# Side-chain swaps in an antibody against a dioxygenase LigA domain

The starting design is an antibody Fv modelled against a small, mostly helical bacterial target, an extradiol ring-cleavage dioxygenase LigAB LigA subunit domain-containing protein.

Starting design: VH: QVQLVQSGAEVKKPGASVKVSCKASGYTSKRRFIHWVRQAPGQGLEWMGMILPFFGVPKYNEKFKGKATMTSDTSASTAYMELSSLRSDDTAVYYCARYSSEDSGFLYWGQGTTVTVSS VL: DIVMTQSPSTLSASVGDRVTITCKASQSIDNMLAWYQQKPGKAPKLLISSATKLQSGVPSRFSGSGSGTEFTLTISSLQPDDFATYFCQQDYRLPETFGQGTKLEIK

Target: MSKLTDFLKQLGEDAALLEAYKKDPEGVMRQHGLSEDEIQAIMSGDKAKLKALGGEEQYQSLVVIYNGNDA

Modelled complex:
């Protein structure tokens, strides 16, 4: 199971981790072993950058979770 | 193999609401986006928005904010879209769709739910 | 929003013909374009992702090309099963948008 898939699973199963991620997405991502390139792409929300890294939908999930729609 | 099964056709009067469901089955992940796409009769496809069912977080096309409400029930592996204050121009087929695990593009589609709004 | 414009709107062709459908984006979308086939009463079927990547189970007579703002779907030798409506779709920016469709009819 990839590091990214495992991180998303943990976010969905651990409410405290999810809250921490929403408050400090970069810090939590770094603690869970995401690279600086991954973190920068996720914080930008740029789909082209996410696609270039591979696993675009999983990275986009991380964007939406911290930058969720207010509607 | 992923399958998306939608609720049945609905006939509504103007002003009513309708809630369409999309149940995912097979080897699907609740951490994958479920997208909603509509197709009015004889018309093209319009992306309405998406939801992460496990997290319950939607992202709307601005055009449909206030019209559509996307929710999920993770225990039932089901995404929902509610349309409020229906008008005749809301008559359309509504699809749920999902990307593949490996690539973009909607590989998996529900069978569609026809919503007819008539006075 | 990124506007996707398909041409032609309707195309009449015979079995065996080579056909080309064009999709133009209102701004660069890199290669983030998909092609779909739709038959009456059915959901769309993904043919091509990332402008050129043929999906598993899709016949090799289908191909996609282009990048930036102009894209083409080509069917090298038209078969009876290929008469349908075709849509392009950009996935570069939200909201995701589709072309208006090209109806491929039997001549």
């Amino acid at each position: 199971m990839s590091k990214l898939t495992d991180f998303l699973k943990q976010l969905g199963e651990d409410a405290a981790l999810l809250e921490a991620y929403k408050k400090d997405p970069e810090g939590v991502m770094r603690q869970h072993g995401l690279s600086e390139d991954e973190i920068q792409a996720i914080m930008s929300g740029d789909k082209a950058k996410l696609k270039a890294l591979g696993g675009e939908e999983q990275y986009q999930s991380l964007v939406v979770i911290y930058n969720g729609n207010d509607a | 193999q992923v399958q998306l099964v939608q609720s049945g056709a609905e006939v509504k009067k103007p002003g009513a609401s309708v809630k369409v469901s999309c149940k995912a089955s097979g080897y699907t992940s609740k951490r994958r986006f479920i997208h909603w796409v509509r197709q009015a009769p004889g018309q093209g496809l319009e992306w309405m928005g998406m939801i992460l069912p496990f997290f319950g977080v939607p992202k709307y096309n601005e055009k449909f904010k206030g019209k559509a409400t996307m929710t999920s029930d993770t225990s039932a592996s089901t995404a929902y879209m509610e349309l409020s204050s229906l008008r005749s121009d809301d008559t359309a087929v509504y699809y749920c769709a999902r990307y593949s695990s490996e690539d973009s593009g909607f590989l998996y589609w529900g069978q569609g739910t026809t919503v007819t709004v008539s006075s | 929003d990124i506007v996707m414009t398909q041409s032609p709107s309707t195309l009449s062709a015979s079995v065996g013909d080579r056909v080309t459908i064009t999709c133009k984006a209102s701004q660069s979308i890199d290669n983030m374009l998909a092609w779909y086939q739709q038959k009456p009463g059915k959901a769309p079927k993904l043919l091509i992702s990332s402008a050129t990547k043929l999906q598993s189970g899709v016949p090799s007579r289908f191909s996609g090309s282009g990048s930036g703002t102009e894209f083409t779907l080509t069917i090298s030798s038209l078969q009876p099963d290929d008469f349908a409506t075709y849509f392009c779709q950009q996935d570069y920016r939200l909201p995701e948008t589709f072309g208006q469709g090209t109806k491929l009819e039997i001549k």

All structures and binding effects here come from computation, not measurement. H: and L: mark the antibody's heavy and light chains, each numbered sequentially, and unprefixed residues belong to the target.

CDR-H2 lays H:Leu52, H:Phe54 and H:Phe55 across a largely nonpolar patch that includes Leu11, Gly12, Leu18, Val64 and Ile65. Nearby, H:Arg32 pairs with Glu57, while the light chain holds Lys47, Ala48 and Lys51. Each design is made from, and compared with, the best so far, called the parent.

## H:F33H/H:F55H

What happens when histidines replace two interface phenylalanines?

Result: The pair is predicted to weaken binding greatly, and no reliable pose emerges. In the parent, H:Phe33 lies along Glu57, Gln60, Ser61 and Val64, while H:Phe55 covers Leu11, Gly12, Leu18 and Ile65. Polar rings may suit these surfaces poorly, though either swap could be responsible.

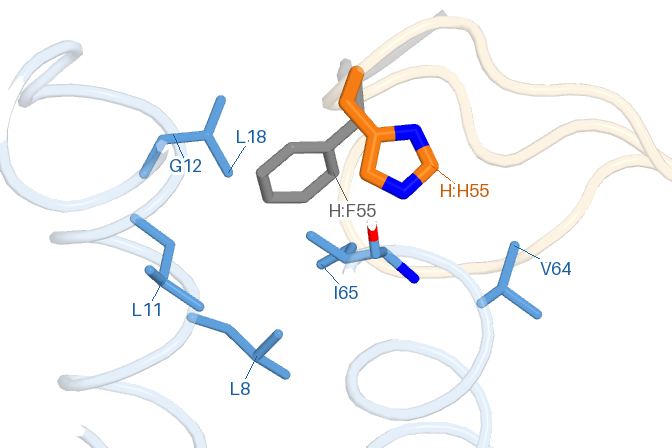
H:F55H overlaid on the parent's pose near Leu11, Leu18 and Ile65, with the old side chain gray, the new one orange and target residues blue. These views use one predicted model apiece and draw its polar contacts as dashes; the discussion ignores those that don't recur across predictions.

## H:L52G/H:S104P

How does glycine in CDR-H2 fare alongside proline in CDR-H3?

Result: These swaps are predicted to weaken binding sharply, leaving the pose uncertain. Glycine removes the side chain that rests on Ser61, Val64 and Ile65. H:Ser104 only grazes Glu56, but proline could distort its loop.

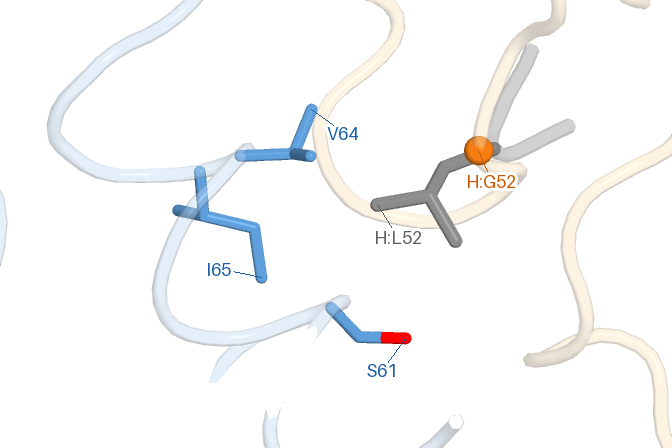
H:L52G overlaid on the parent's pose beside Ser61, Val64 and Ile65.

## H:F54V/H:S100R

What follows from shrinking H:Phe54 and enlarging H:Ser100?

Result: The combination is predicted to weaken binding, and the design cannot be placed with confidence. Valine may fall short of Gly12, which H:Phe54 touches. H:Ser100 has no consistent target contact, so the contacts cannot explain arginine's part.

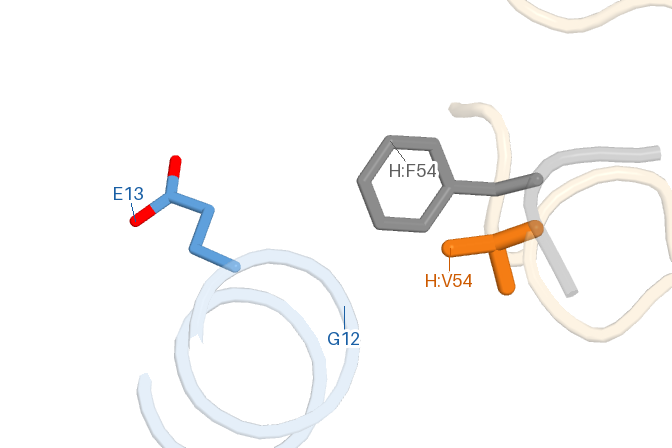
H:F54V overlaid on the parent's pose beside Gly12 and Glu13.

## H:L52I

Does it matter where this side chain branches?

Result: Isoleucine is predicted to leave binding about unchanged, and the parent stays. It keeps leucine's contact with Ser61 but gives up Val64 and Ile65, suggesting some latitude for an aliphatic residue of this size.

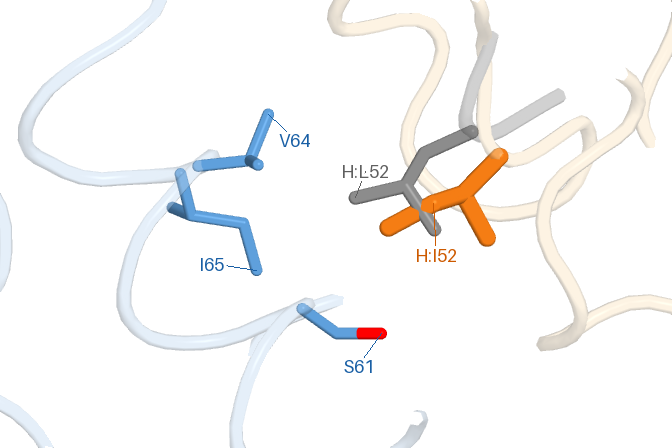
H:L52I with Ser61, Val64 and Ile65.

## H:F54L/L:E96F

What if H:Phe54 becomes leucine and L:Glu96 becomes phenylalanine?

Result: Together they are predicted to weaken binding severely, with no dependable pose. Phenylalanine cannot reproduce the salt bridge from L:Glu96 to Lys47. That is a plausible cost, although altered packing at Gly12 may contribute.

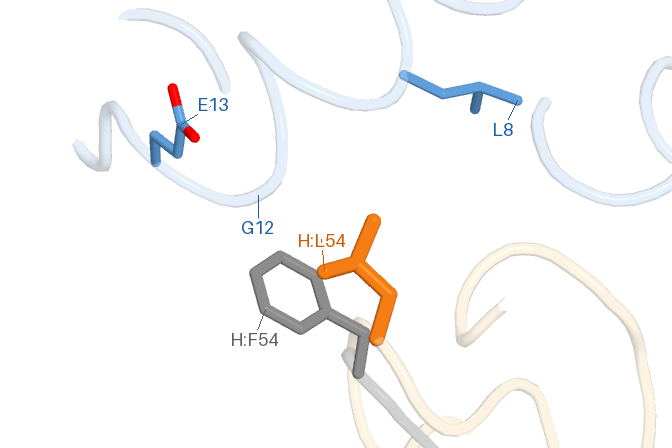
H:F54L with Leu8, Gly12 and Glu13.

## H:M50Q/L:D91W

How does the interface take glutamine for H:Met50 and tryptophan for L:Asp91?

Result: This change is predicted to weaken binding, and the pose is unresolved. H:Met50 only brushes Gln60 and Val64, whereas L:Asp91 makes a salt bridge and a backbone hydrogen bond with Lys47. Tryptophan may crowd that lysine.

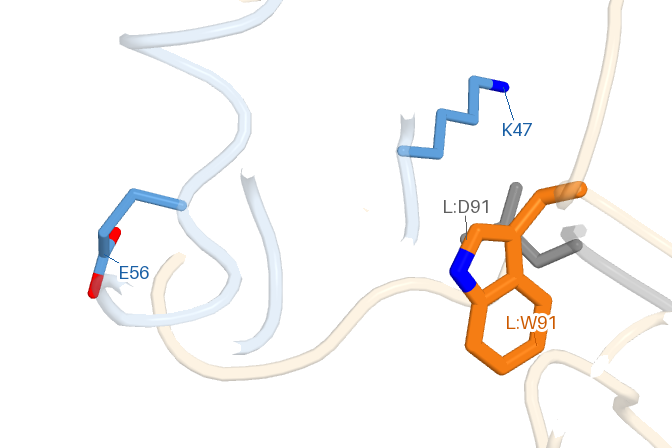
L:D91W with Lys47 and Glu56.

## H:R31Q/L:D91V

What comes of removing a charge from each chain?

Result: Predicted binding holds roughly steady, so the parent is kept. H:Gln31 gains contact with Leu8 and a backbone hydrogen bond to Ser61. L:Val91 retains the backbone bond to Lys47, losing both the salt bridge and the like-charge approach to Glu56. Gains and losses may cancel.

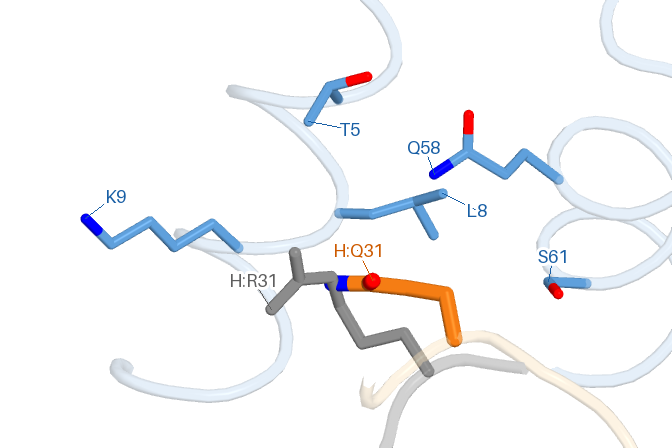
H:R31Q with Thr5, Leu8, Lys9 and Ser61.

## H:F33L/H:F55I

What do aliphatic side chains do in place of H:Phe33 and H:Phe55?

Result: The swaps are predicted to strengthen binding, and this design becomes the parent. H:Leu33 keeps the backbone bond to Glu57 and touches Gln60, while H:Ile55 preserves phenylalanine's contacts. H:Met50 now reaches Val64, and H:Phe54 reaches Leu8. Smaller nonpolar residues may let their neighbours settle closer.

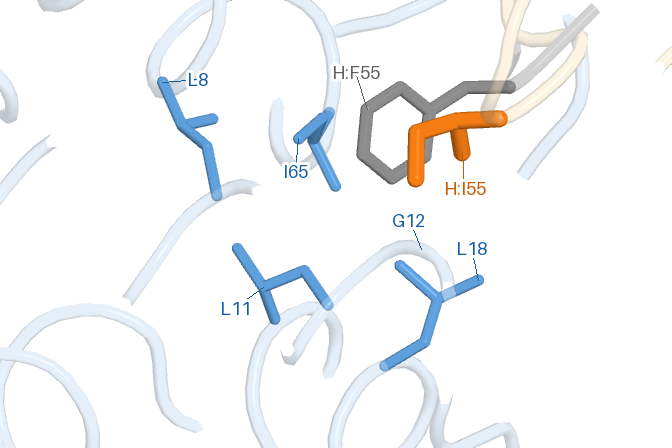
H:F55I with Leu11, Gly12, Leu18 and Ile65.

## H:L52Y/H:I55L

How does CDR-H2 respond to tyrosine for H:Leu52 and leucine for H:Ile55?

Result: The pair is predicted to weaken binding greatly. H:Tyr52 still meets Ser61 and Ile65, but H:Leu55 loses Leu11 and H:Phe54 loses Leu8. The bulky tyrosine may prop the loop away from that helix.

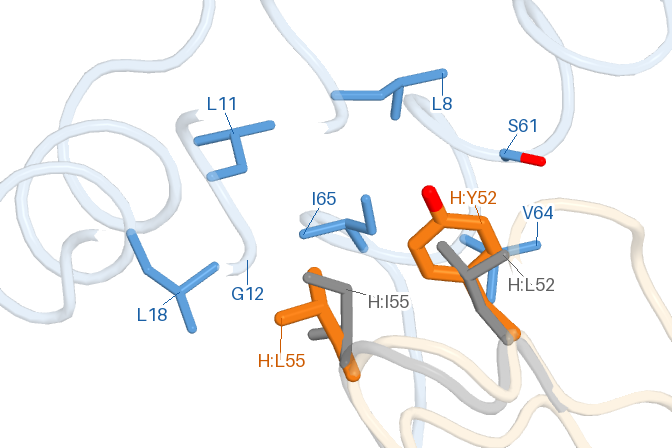
H:L52Y/H:I55L with Leu8, Leu11, Ser61 and Ile65.

## H:F54H

What does histidine alone do in place of H:Phe54?

Result: It is predicted to strengthen binding greatly, and is carried forward. Packing against Leu8 and Gly12 gives way to a hydrogen bond with the Leu8 backbone, and H:Lys59 gains contact with Val64. Histidine probably satisfies a polar backbone group that phenylalanine can only cover.

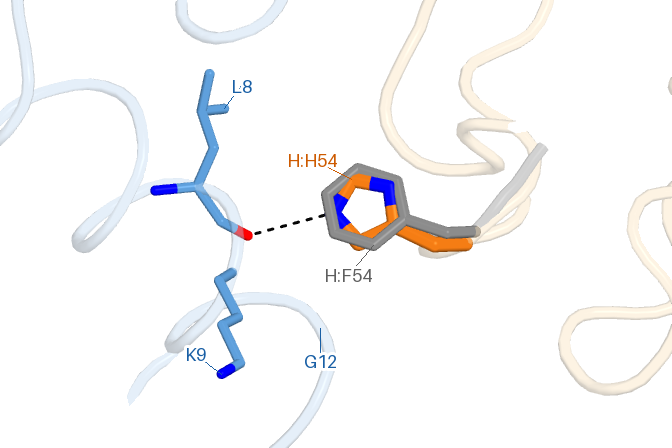
H:F54H with Leu8, Lys9 and Gly12.

## H:L52F/H:P58A

What if H:Leu52 turns aromatic while H:Pro58 becomes alanine?

Result: These swaps are predicted to weaken binding. H:Phe52 adds contact with Leu8, and H:Ala58 keeps the backbone bond to Asn69. H:Gly56 gains a hydrogen bond to Ala71, but those from H:His54 to Leu8, H:Lys59 to Asn67 and H:Tyr60 to Asn69 disappear. The larger ring may shift the loop.

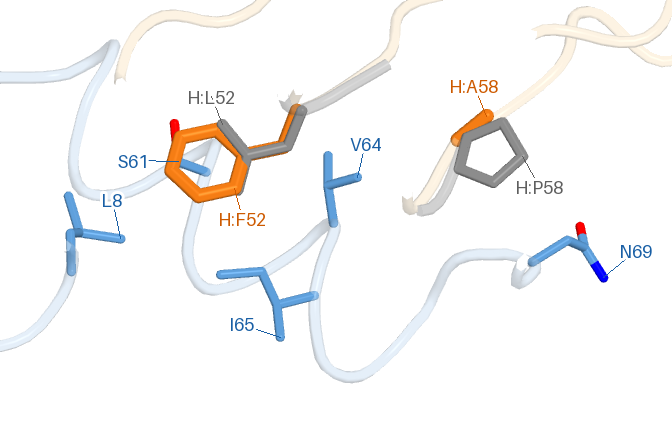
H:L52F/H:P58A with Leu8, Ser61, Ile65 and Asn69.

## L:Y92E

How does an acid compare with L:Tyr92?

Result: Glutamate is predicted to weaken binding sharply. Tyrosine rests against Ala48, whereas glutamate bonds to that residue's backbone and brings its charge near Asp46. Repulsion and lost ring packing likely outweigh the new bond.

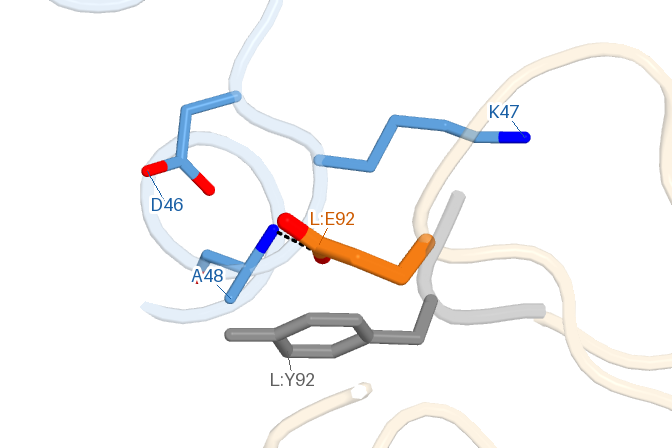
L:Y92E with Asp46, Lys47 and Ala48.

## H:R31K/H:H54R

What is the effect of lysine for H:Arg31 and arginine for H:His54?

Result: The combination is predicted to weaken binding severely, without a trustworthy pose. In the parent, H:Arg31 touches Lys9 and H:His54 bonds to Leu8. Arginine may be too long to reproduce histidine's bond, and it adds positive charge near Lys9.

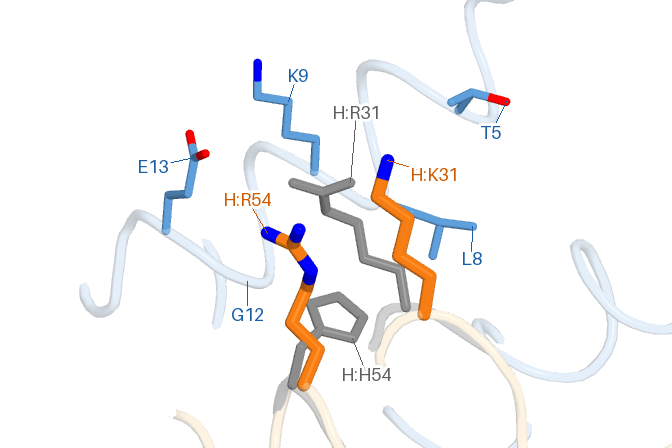
H:R31K/H:H54R with Leu8, Lys9, Gly12 and Glu13.

## H:R31D/L:Y92W

How does a charge reversal combine with a larger light-chain ring?

Result: The two are predicted to weaken binding. L:Trp92 keeps the Ala48 contact, but H:Asp31 leaves Lys9 and only skims the target. H:Lys59 also loses Val64, while H:Tyr99 gains a hydrogen bond to Lys47. Reduced heavy-chain packing may explain the decline.

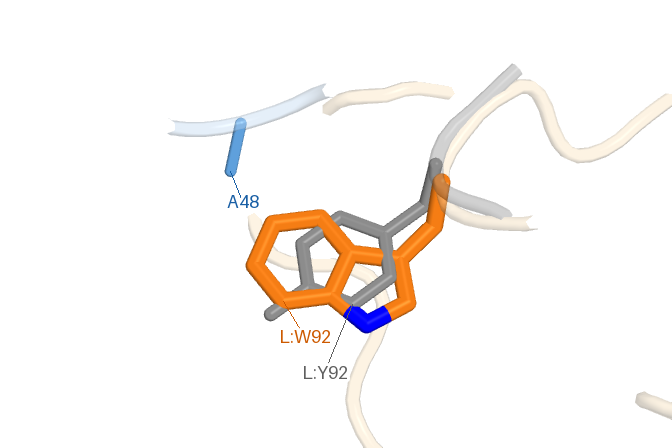
L:Y92W with Ala48.

## H:I55V/H:P58N

What happens when H:Ile55 is trimmed and H:Pro58 becomes asparagine?

Result: The swaps are predicted to strengthen binding, and both are kept. H:Val55 retains Leu18 and Ile65 but releases Leu11 and Gly12, and H:Asn58 preserves the backbone bond to Asn69. H:Gly56 now bonds to Ala71, H:Val57 reaches Ile65 and H:Arg32 reaches Gln58, although H:Lys59 and H:Tyr60 lose hydrogen bonds. The loop may fit better overall, but neither swap is tested alone.

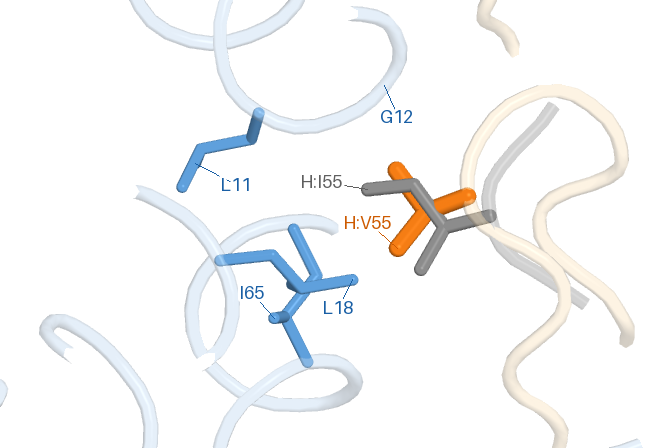
H:I55V with Leu11, Gly12, Leu18 and Ile65.

## The design with H:F33L/H:F54H/H:F55V/H:P58N

This design ranks best overall. Its interface is modelled with confidence, and it is predicted to bind far more strongly than the start.

Sequence: VH: QVQLVQSGAEVKKPGASVKVSCKASGYTSKRRLIHWVRQAPGQGLEWMGMILPHVGVNKYNEKFKGKATMTSDTSASTAYMELSSLRSDDTAVYYCARYSSEDSGFLYWGQGTTVTVSS VL: DIVMTQSPSTLSASVGDRVTITCKASQSIDNMLAWYQQKPGKAPKLLISSATKLQSGVPSRFSGSGSGTEFTLTISSLQPDDFATYFCQQDYRLPETFGQGTKLEIK

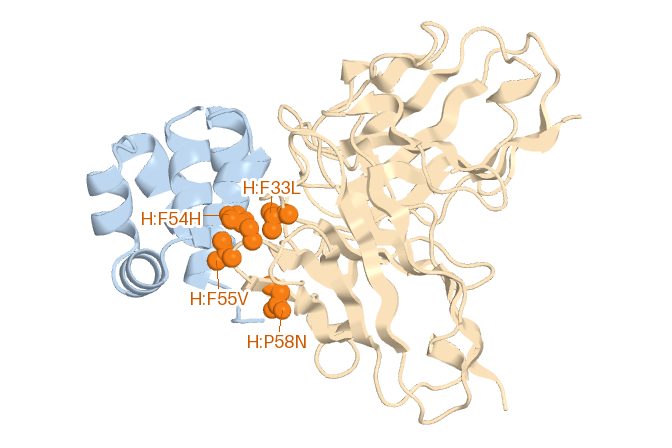
The whole complex, with the target pale blue, the antibody pale orange and side chains that differ from the start as orange spheres.

## What this target wants from a binder

The predictions favor compact nonpolar side chains against the helices: H:Leu33 at Gln60 and Ser61, H:Leu52 at Ser61 and Ile65, and H:Val55 at Leu18 and Ile65, with H:Met50 and H:Val57 covering Val64. The clearest single gain comes from polar H:His54, which bonds to the Leu8 backbone. H:Gly56 and H:Asn58 hold the target's tail through backbone hydrogen bonds.

Around this core, the favored design pairs opposite charges, H:Arg32 with Glu57 and L:Asp91 with Lys47, although the latter pair appears dispensable alongside H:R31Q. L:Asn31 and L:Ser50 offer hydrogen bonds to Lys51, while L:Met32 and aromatic L:Tyr92 cover Ala48.

The predictions most directly disfavor replacing L:Tyr92 with an acid near Asp46. Paired swaps also suggest avoiding glycine or aromatics in place of H:Leu52, aliphatics or arginine in place of H:His54, and histidines at both H:33 and H:55.